User: What chemical problem does this site on the DUF302 domain-containing protein from Alphaproteobacteria pose for a 74-residue minibinder?

Target: MDKSQYVVLKFVQGTFDAVVAKVRHALMQQGFGVLTEIDLSGTFKSKLNVDWPRTIILGACNPPVAHRAMAADHDVAVFLPCNVVVREDGHGAVEVAAMNPEIIGYVIQNNHLTEVVTEVLAKIRTALDHVE

Starting binder: SLFSNYIVKTKEDFKEQAEKAYELLKEKAENGELKSEEDKTQFWIIYKIAEFFFGEEDEFTKELKRAVEKYVNQ

Co-folded model of the target and the binder:
């Protein structure tokens, strides 16, 4: 499977902290609040004593859109929130990897859900396009 | 930099652009002119996007990996 079918990827120049802040702001401008946050590299260090490039998982939710998705199929909740990962690559760039919601459409074949998925993908792409 | 603020859209468009960028960066590296961190980062990003679209076993991805190991990761 081509990774672009489940990941929207962008490389951004800047510091990790600056890119995370820009991602939060860009998601908010598209109606996504960050509801969950996982400091994954920090967890690997604290729990396993493993060094890992800085990695944070931001759980983004757009409530009106999520409500429409849930109305189409309650089990879509297992794919929520829309995770956006920000990670350092050790080579001078910061990677922003958001879930491509089209993966939901490949698993759940529901025309009403497909409409919501298309809207979410457009919003995620718009948000990431503004992270510079 | 062409690929440092790049939203990855299609593999066909990427491959055409990447082959052109790779040839320029490779020529620069062979002439001893690949010195800036920005150029090295661009070389690395091209490799990572190729891995993203085509996987590690793809011939273009393997060529990029060898080039990054030779010219960037020294």
């Amino acid at each position: 499977m081509d990774k672009s079918q489940y990941v929207v990827l962008k490389f951004v120049q800047g510091t990790f902290d600056a890119v995370v802040a820009k991602v939060r702001h860009a998601l908010m401008q598209q109606g996504f609040g960050v509801l969950t946050e996982i400091d994954l590299s920090g967890t690997f260090k604290s729990k396993l004593n493993v060094d890992w490039p800085r990695t944070i998982i931001l759980g983004a939710c757009n409530p009106p859109v999520a409500h429409r998705a849930m109305a189409a199929d309650h089990d879509v909740a297992v794919f929520l929130p829309c995770n956006v990962v920000v990670r350092e690559d050790g080579h001078g760039a910061v990677e922003v990897a958001a879930m491509n919601p089209e993966i939901i459409g490949y698993v759940i074949q529901n025309n009403h859900l497909t409409e919501v998925v298309t809207e979410v993908l457009a919003k995620i792409r718009t948000a990431l396009d503004h992270v510079e | 930099s062409l690929f440092s603020n790049y939203i990855v859209k299609t593999k066909e468009d990427f491959k055409e652009q990447a082959e052109k960028a790779y040839e320029l960066l490779k020529e620069k590296a062979e002439n001893g002119e690949l010195k800036s961190e920005e150029d090295k980062t661009q070389f690395w990003i091209i490799y990572k996007i190729a891995e993203f679209f085509f996987g590690e076993e793809d011939e273009f991805t393997k060529e990029l990996k060898r080039a990054v190991e030779k010219y960037v990761n020294q």

Reply: The site mixes strand backbone, nonpolar side chains and charges, so a binder must cover greasy surface while satisfying the polar groups beside it. The starting design lays its N-terminal loop along the target's Leu9 to Gln13, and its second helix across the target's Phe11, between Lys3 and His91. All structures and binding outcomes here are predictions, with no measurements behind them. Each mutant is compared with the reference, the best design so far.

User: What happens with methionine in place of the binder's Phe3, lysine in place of Ser4 and valine in place of Ile45? The originals respectively graze the target's Phe11, rest on its Gln13, and cover its Phe11 and Ala93.

Reply: Predicted binding is essentially unchanged, so the reference stays. Met3 and Lys4 find no lasting partner, while Val45 keeps only the target's Phe11. The lost contacts appear to matter little here.

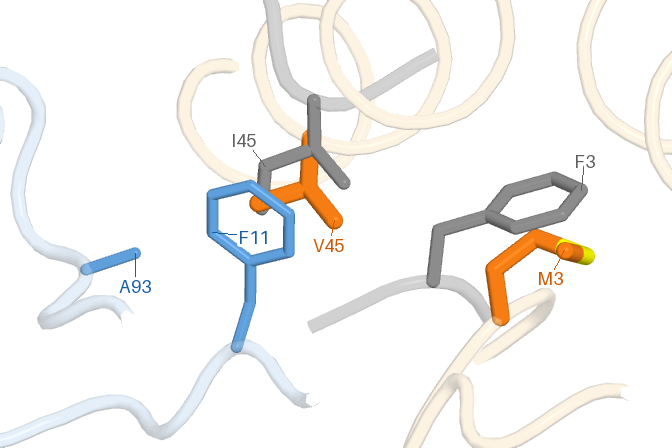
Valine in place of Ile45 and methionine in place of Phe3 are shown with the target's Phe11 and Ala93 (old side chains gray, new ones orange, target blue). In every panel, a dashed line is a polar contact in that particular model; the description keeps to bonds found in a majority of the models.

User: And tyrosine in place of the binder's Ile49, which sits in the second helix against the target's Phe11?

Reply: This mutation is predicted to improve binding, and the mutant becomes the reference. Tyr49 keeps that contact, reaches the target's Leu9 and hydrogen-bonds to its backbone. Tyrosine probably suits a strand because its ring covers nonpolar side chains while its hydroxyl can satisfy the main chain.

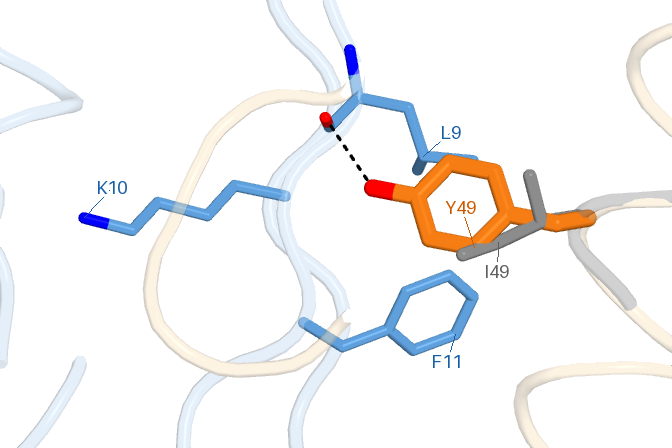
Tyrosine in place of Ile49 is shown with the target's Leu9, Lys10 and Phe11.

User: The binder's Phe52, further along that helix, lies against the target's Lys3, Ser4, Val7 and Leu9, with a backbone hydrogen bond to Lys3. What about glutamate in its place?

Reply: The predicted effect is negative, and the reference keeps phenylalanine. Glu52 forms a salt bridge with the target's Lys3 and touches Leu9 and Phe11, but leaves Ser4 and Val7 and approaches the like-charged Glu95. The binder's Asn5 and Tyr49 also lose hydrogen bonds to the strand. An ion pair apparently cannot repay the lost nonpolar cover.

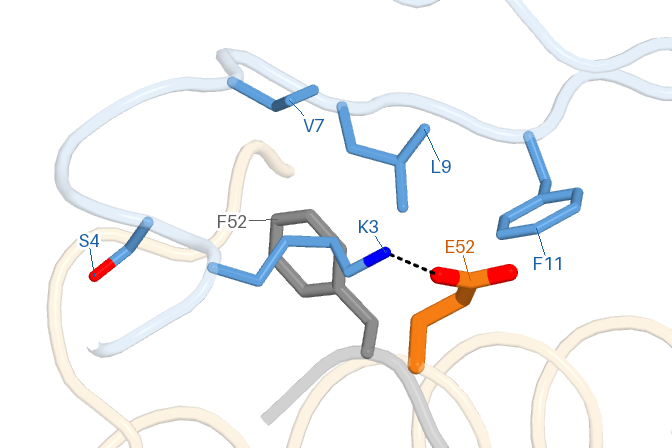
Glutamate in place of Phe52 is shown with the target's Lys3, Ser4, Val7, Leu9 and Phe11.

User: How does valine fare in place of the binder's Ser4, a loop residue that now only brushes the target's Phe11 and Gln13?

Reply: It gives a predicted gain and is carried forward. Val4 settles against the target's Val12 and Gln13, and the binder's Asn5 adds a hydrogen bond to the Gln13 backbone. A branched, nonpolar side chain may hold the loop in an extended shape along the strand.

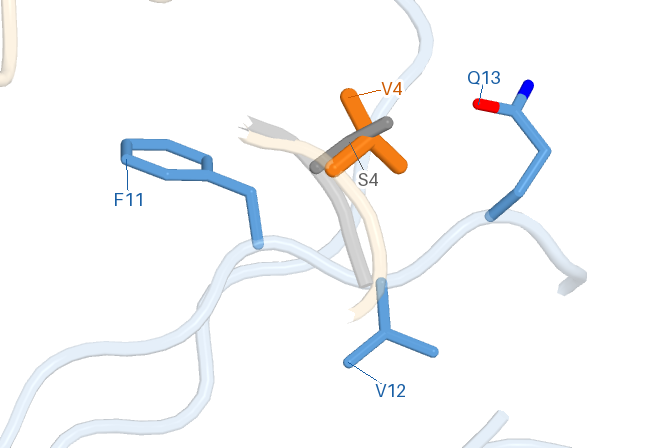
Valine in place of Ser4 is shown with the target's Phe11, Val12 and Gln13.

User: Consider methionine in place of the binder's Phe3, arginine in place of Tyr49 and tryptophan in place of Phe52. Phe3 skims the target's Phe11, while the other two share its Leu9.

Reply: Together they are predicted to impair binding severely, and none is kept. No reliable pose emerges, so new contacts cannot be described. Met3 is tolerated in the first mutant, which casts suspicion on the helix mutations without separating them.

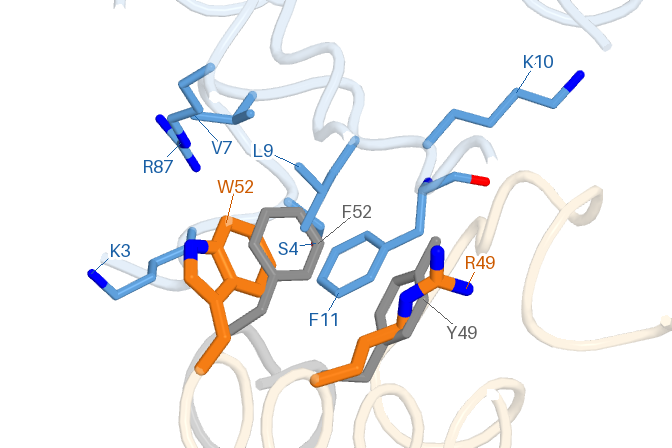
Tryptophan in place of Phe52 and arginine in place of Tyr49 are shown with target residues including Val7, Leu9 and Phe11.

User: What about glycine in place of the binder's Val4, aspartate in place of Glu51 and glutamate in place of Phe52? Val4 touches the target's Val12 and Gln13, Glu51 pairs with its Lys3, and Phe52 covers its Val7 and Leu9.

Reply: The result is a large predicted loss, so the reference stands. Gly4 hardly reaches the target, Asp51 loses the salt bridge, and Glu52 again sits between the target's Lys3 and Glu95. The binder's Asn5 loses its hydrogen bonds to the strand. Glu52 is unfavorable alone, and a more flexible loop may add to the cost.

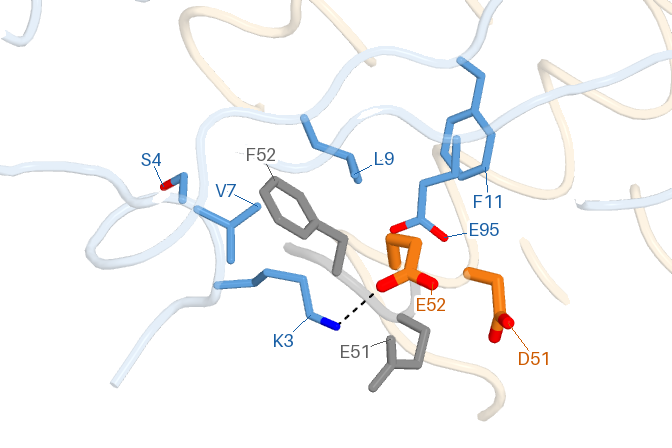
Glutamate in place of Phe52 and aspartate in place of Glu51 are shown with target residues including Lys3, Leu9 and Glu95.

User: Suppose the binder has glutamate in place of Lys9, isoleucine in place of Tyr49 and tyrosine in place of Phe53. Lys9 has no steady partner, Tyr49 engages the target's Leu9 and Phe11, and Phe53 rests on the target's Ser4.

Reply: That combination is computed to be strongly unfavorable and is dropped. Glu9 just grazes the target's Arg125, Tyr53 stays on its Ser4, and Ile49 retains only its Phe11. Undoing the earlier tyrosine gain probably contributes, though the other mutations may too.

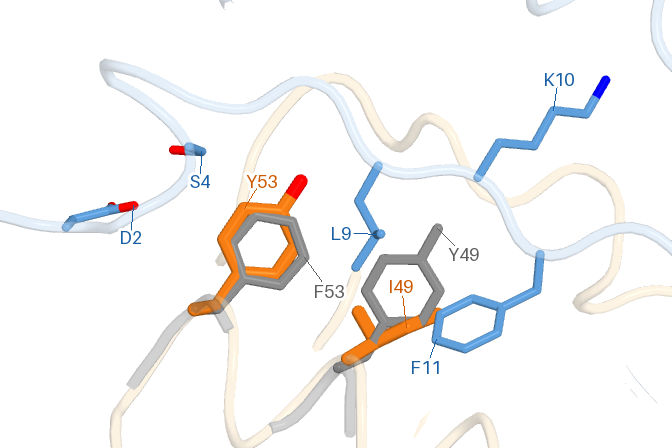
Isoleucine in place of Tyr49 and tyrosine in place of Phe53 are shown with target residues including Ser4, Leu9 and Phe11.

User: Near the binder's C-terminus, Asn73 hydrogen-bonds to the target's His91. What does threonine do in its place?

Reply: The predicted effect is neutral, and asparagine stays. Thr73 leans on that histidine without the hydrogen bond. A polar bond at the rim may be worth little because water competes for it.

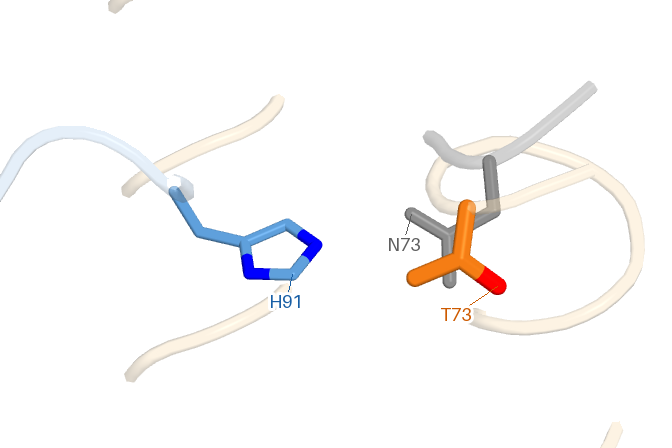
Threonine in place of Asn73 is shown with the target's His91.

User: How about glutamine in place of the binder's Ile45, tryptophan in place of Glu51 and serine in place of Phe52? Ile45 covers the target's Phe11, Glu51 pairs with its Lys3, and Phe52 spans Lys3 to Leu9.

Reply: These are predicted to destabilize the complex greatly and are discarded. The binder has no dependable placement. Making two nonpolar contact residues polar is a plausible cause, but no single mutation can be blamed.

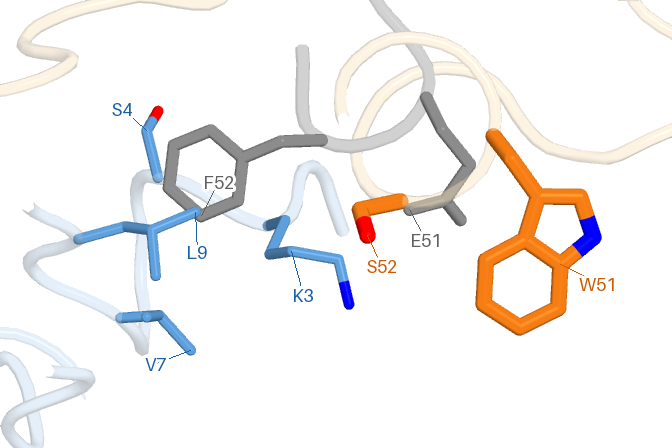
Serine in place of Phe52 and tryptophan in place of Glu51 are shown with the target's Lys3, Ser4, Val7 and Leu9.

User: And isoleucine alone in place of the binder's Phe53, which touches the target's Ser4?

Reply: The predicted loss is large, so phenylalanine remains. Ile53 leaves that serine and scarcely reaches the target's Asp2. Farther away, the binder's Asn5, Ile7 and Trp44 lose interactions. Such widespread changes suggest that the ring helps position the binder as a whole.

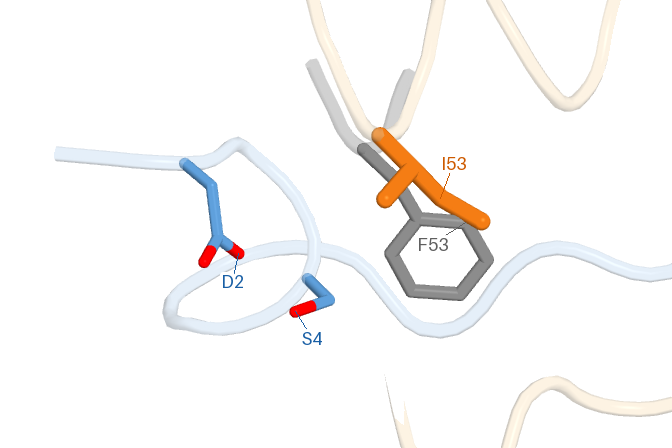
Isoleucine in place of Phe53 is shown with the target's Asp2 and Ser4.

User: What follows from tyrosine in place of the binder's Phe3, leucine in place of Tyr6 and glutamine in place of Phe52? The first two lightly touch the target's Phe11 and Lys10 respectively, and Phe52 covers its Val7 and Leu9.

Reply: The predicted effect is sharply negative, with no trustworthy pose, and the reference is retained. This fits the other replacements of Phe52, although the loop mutations could also be responsible.

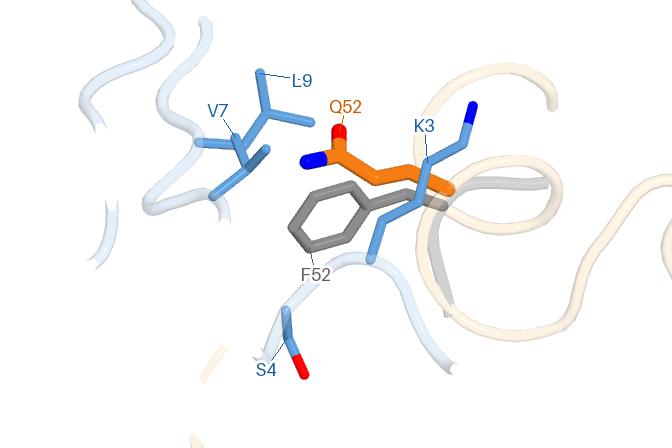
Glutamine in place of Phe52, overlaid on the reference pose, is shown with the target's Lys3, Ser4, Val7 and Leu9.

User: What about isoleucine in place of the binder's Val4, which lies against the target's Val12 and Gln13?

Reply: Computed binding barely moves, so valine stays. Ile4 keeps only the target's Gln13. Both side chains branch next to the backbone, so that shape may matter more than touching Val12.

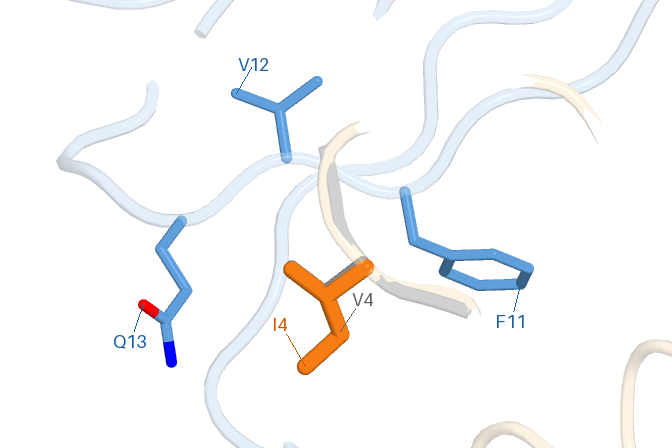
Isoleucine in place of Val4 is shown with the target's Phe11, Val12 and Gln13.

User: And alanine in place of the binder's Glu51, the salt-bridge partner of the target's Lys3?

Reply: There is no clear predicted gain or loss, and the reference keeps glutamate. Ala51 makes no lasting contact. The ion pair seems dispensable, perhaps because water solvates both charges well.

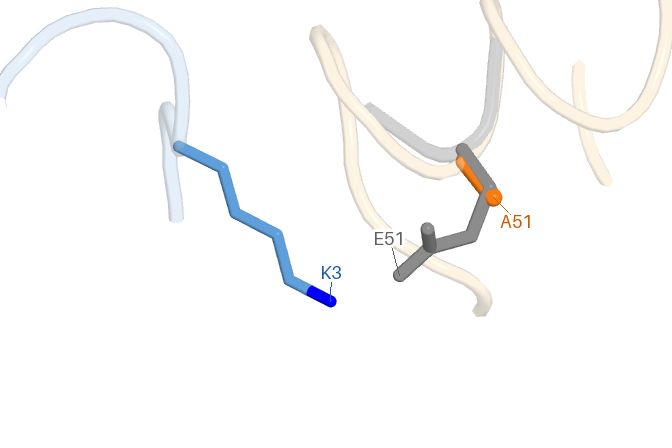
Alanine in place of Glu51 is shown with the target's Lys3.

User: The binder's Phe3 only grazes the target's Phe11. How does isoleucine do in its place?

Reply: It is predicted to impair binding greatly and is not adopted. Ile3 has no steady partner, and the binder's Asn5 and Phe52 lose their hydrogen bonds to target backbone, though new contacts appear elsewhere. Phe3's own contact cannot explain this. Since methionine is tolerated in the first mutant, isoleucine's branching may disturb the loop here.

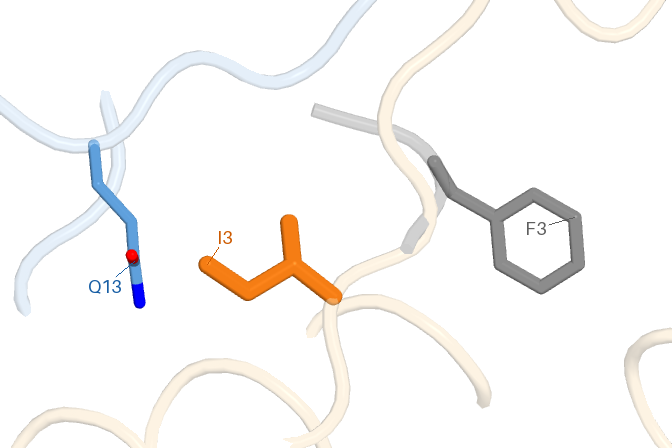
Isoleucine in place of Phe3, with the reference overlaid on the new pose, is shown with the target's Gln13.

User: In the binder's first helix, Lys11 forms a salt bridge with the target's Asp2. What about phenylalanine in its place?

Reply: This is computed to be highly unfavorable, so lysine stays. The model cannot place the binder with confidence. That charge pair may anchor the target's N-terminus, or the ring may simply fit badly.

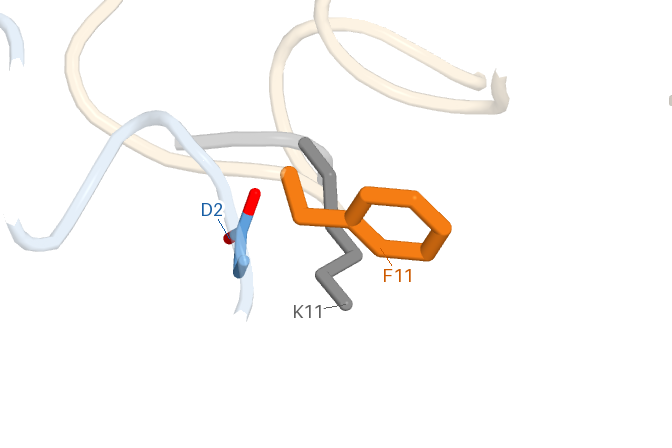
Phenylalanine in place of Lys11 is shown with the target's Asp2.

User: How does leucine fare in place of the binder's Ile7, a loop residue touching the target's Val8, Lys10, Arg125 and Leu128?

Reply: Leucine is predicted to stabilize the complex and joins the reference. It keeps the target's Lys10 and Arg125, trading Val8 and Leu128 for Asp129. The binder's Val4 and Trp44 lose some packing, so contacts do not readily explain the gain. Leucine's shape may better suit the space between strand and helix.

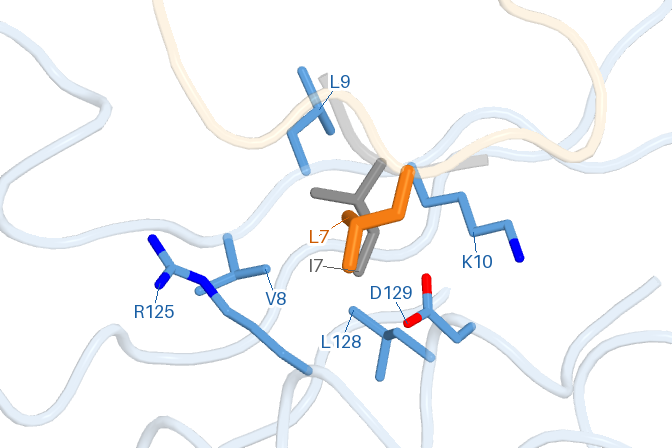
Leucine in place of Ile7 is shown with target residues including Lys10, Arg125, Leu128 and Asp129.

User: What about proline in place of the binder's Val8, glycine in place of Ala29 and arginine in place of Lys48? The first two currently have no steady target contact, and Lys48 lies across the target's Phe11.

Reply: The predicted effect is positive, and all three are carried forward. Pro8's backbone accepts a hydrogen bond from the target's Arg125, while Gly29 stays clear. Arg48 keeps the target's Phe11 and forms a salt bridge with Glu95, despite the nearby positive Arg87. The binder's Leu7 also picks up the target's Leu128. A stiffer loop and the new ion pair could each help, but neither is isolated.

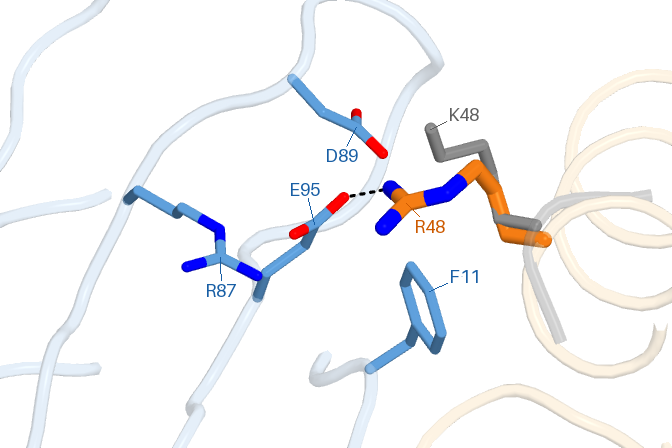
Arginine in place of Lys48 is shown with the target's Phe11, Arg87, Asp89 and Glu95.

User: Which design is best overall, and what does this target want?

Reply: That mutant is best, with a confidently modelled interface and a large predicted gain over the start. It carries Val4, Leu7, Pro8, Gly29, Arg48 and Tyr49.

Final binder: SLFVNYLPKTKEDFKEQAEKAYELLKEKGENGELKSEEDKTQFWIIYRYAEFFFGEEDEFTKELKRAVEKYVNQ

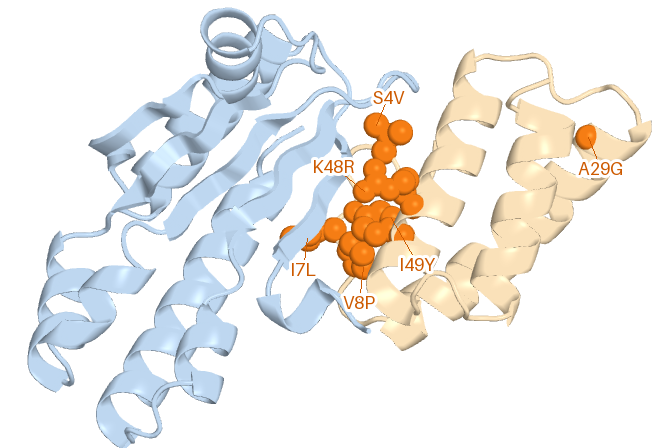
The final complex is shown with the target pale blue, the binder pale orange and side chains that differ from the start as orange spheres.

The predictions favor aromatic cover from the binder's second helix: Tyr49 bonding to the target's Leu9 backbone, Phe52 over its Val7 and Leu9, and Phe53 beside its Ser4. In the binder's loop, they favor valine or isoleucine at position 4, leucine at 7, and Asn5 hydrogen-bonded to the strand. The binder's Lys11 is worth keeping opposite the target's Asp2, while Pro8 and Arg48 are supported only together with Gly29.

Binder positions 51 and 73 look tolerant. The predictions argue against isoleucine at 3 or 53, phenylalanine at 11, and trading the ring of Phe52 for a negative charge near the target's Glu95.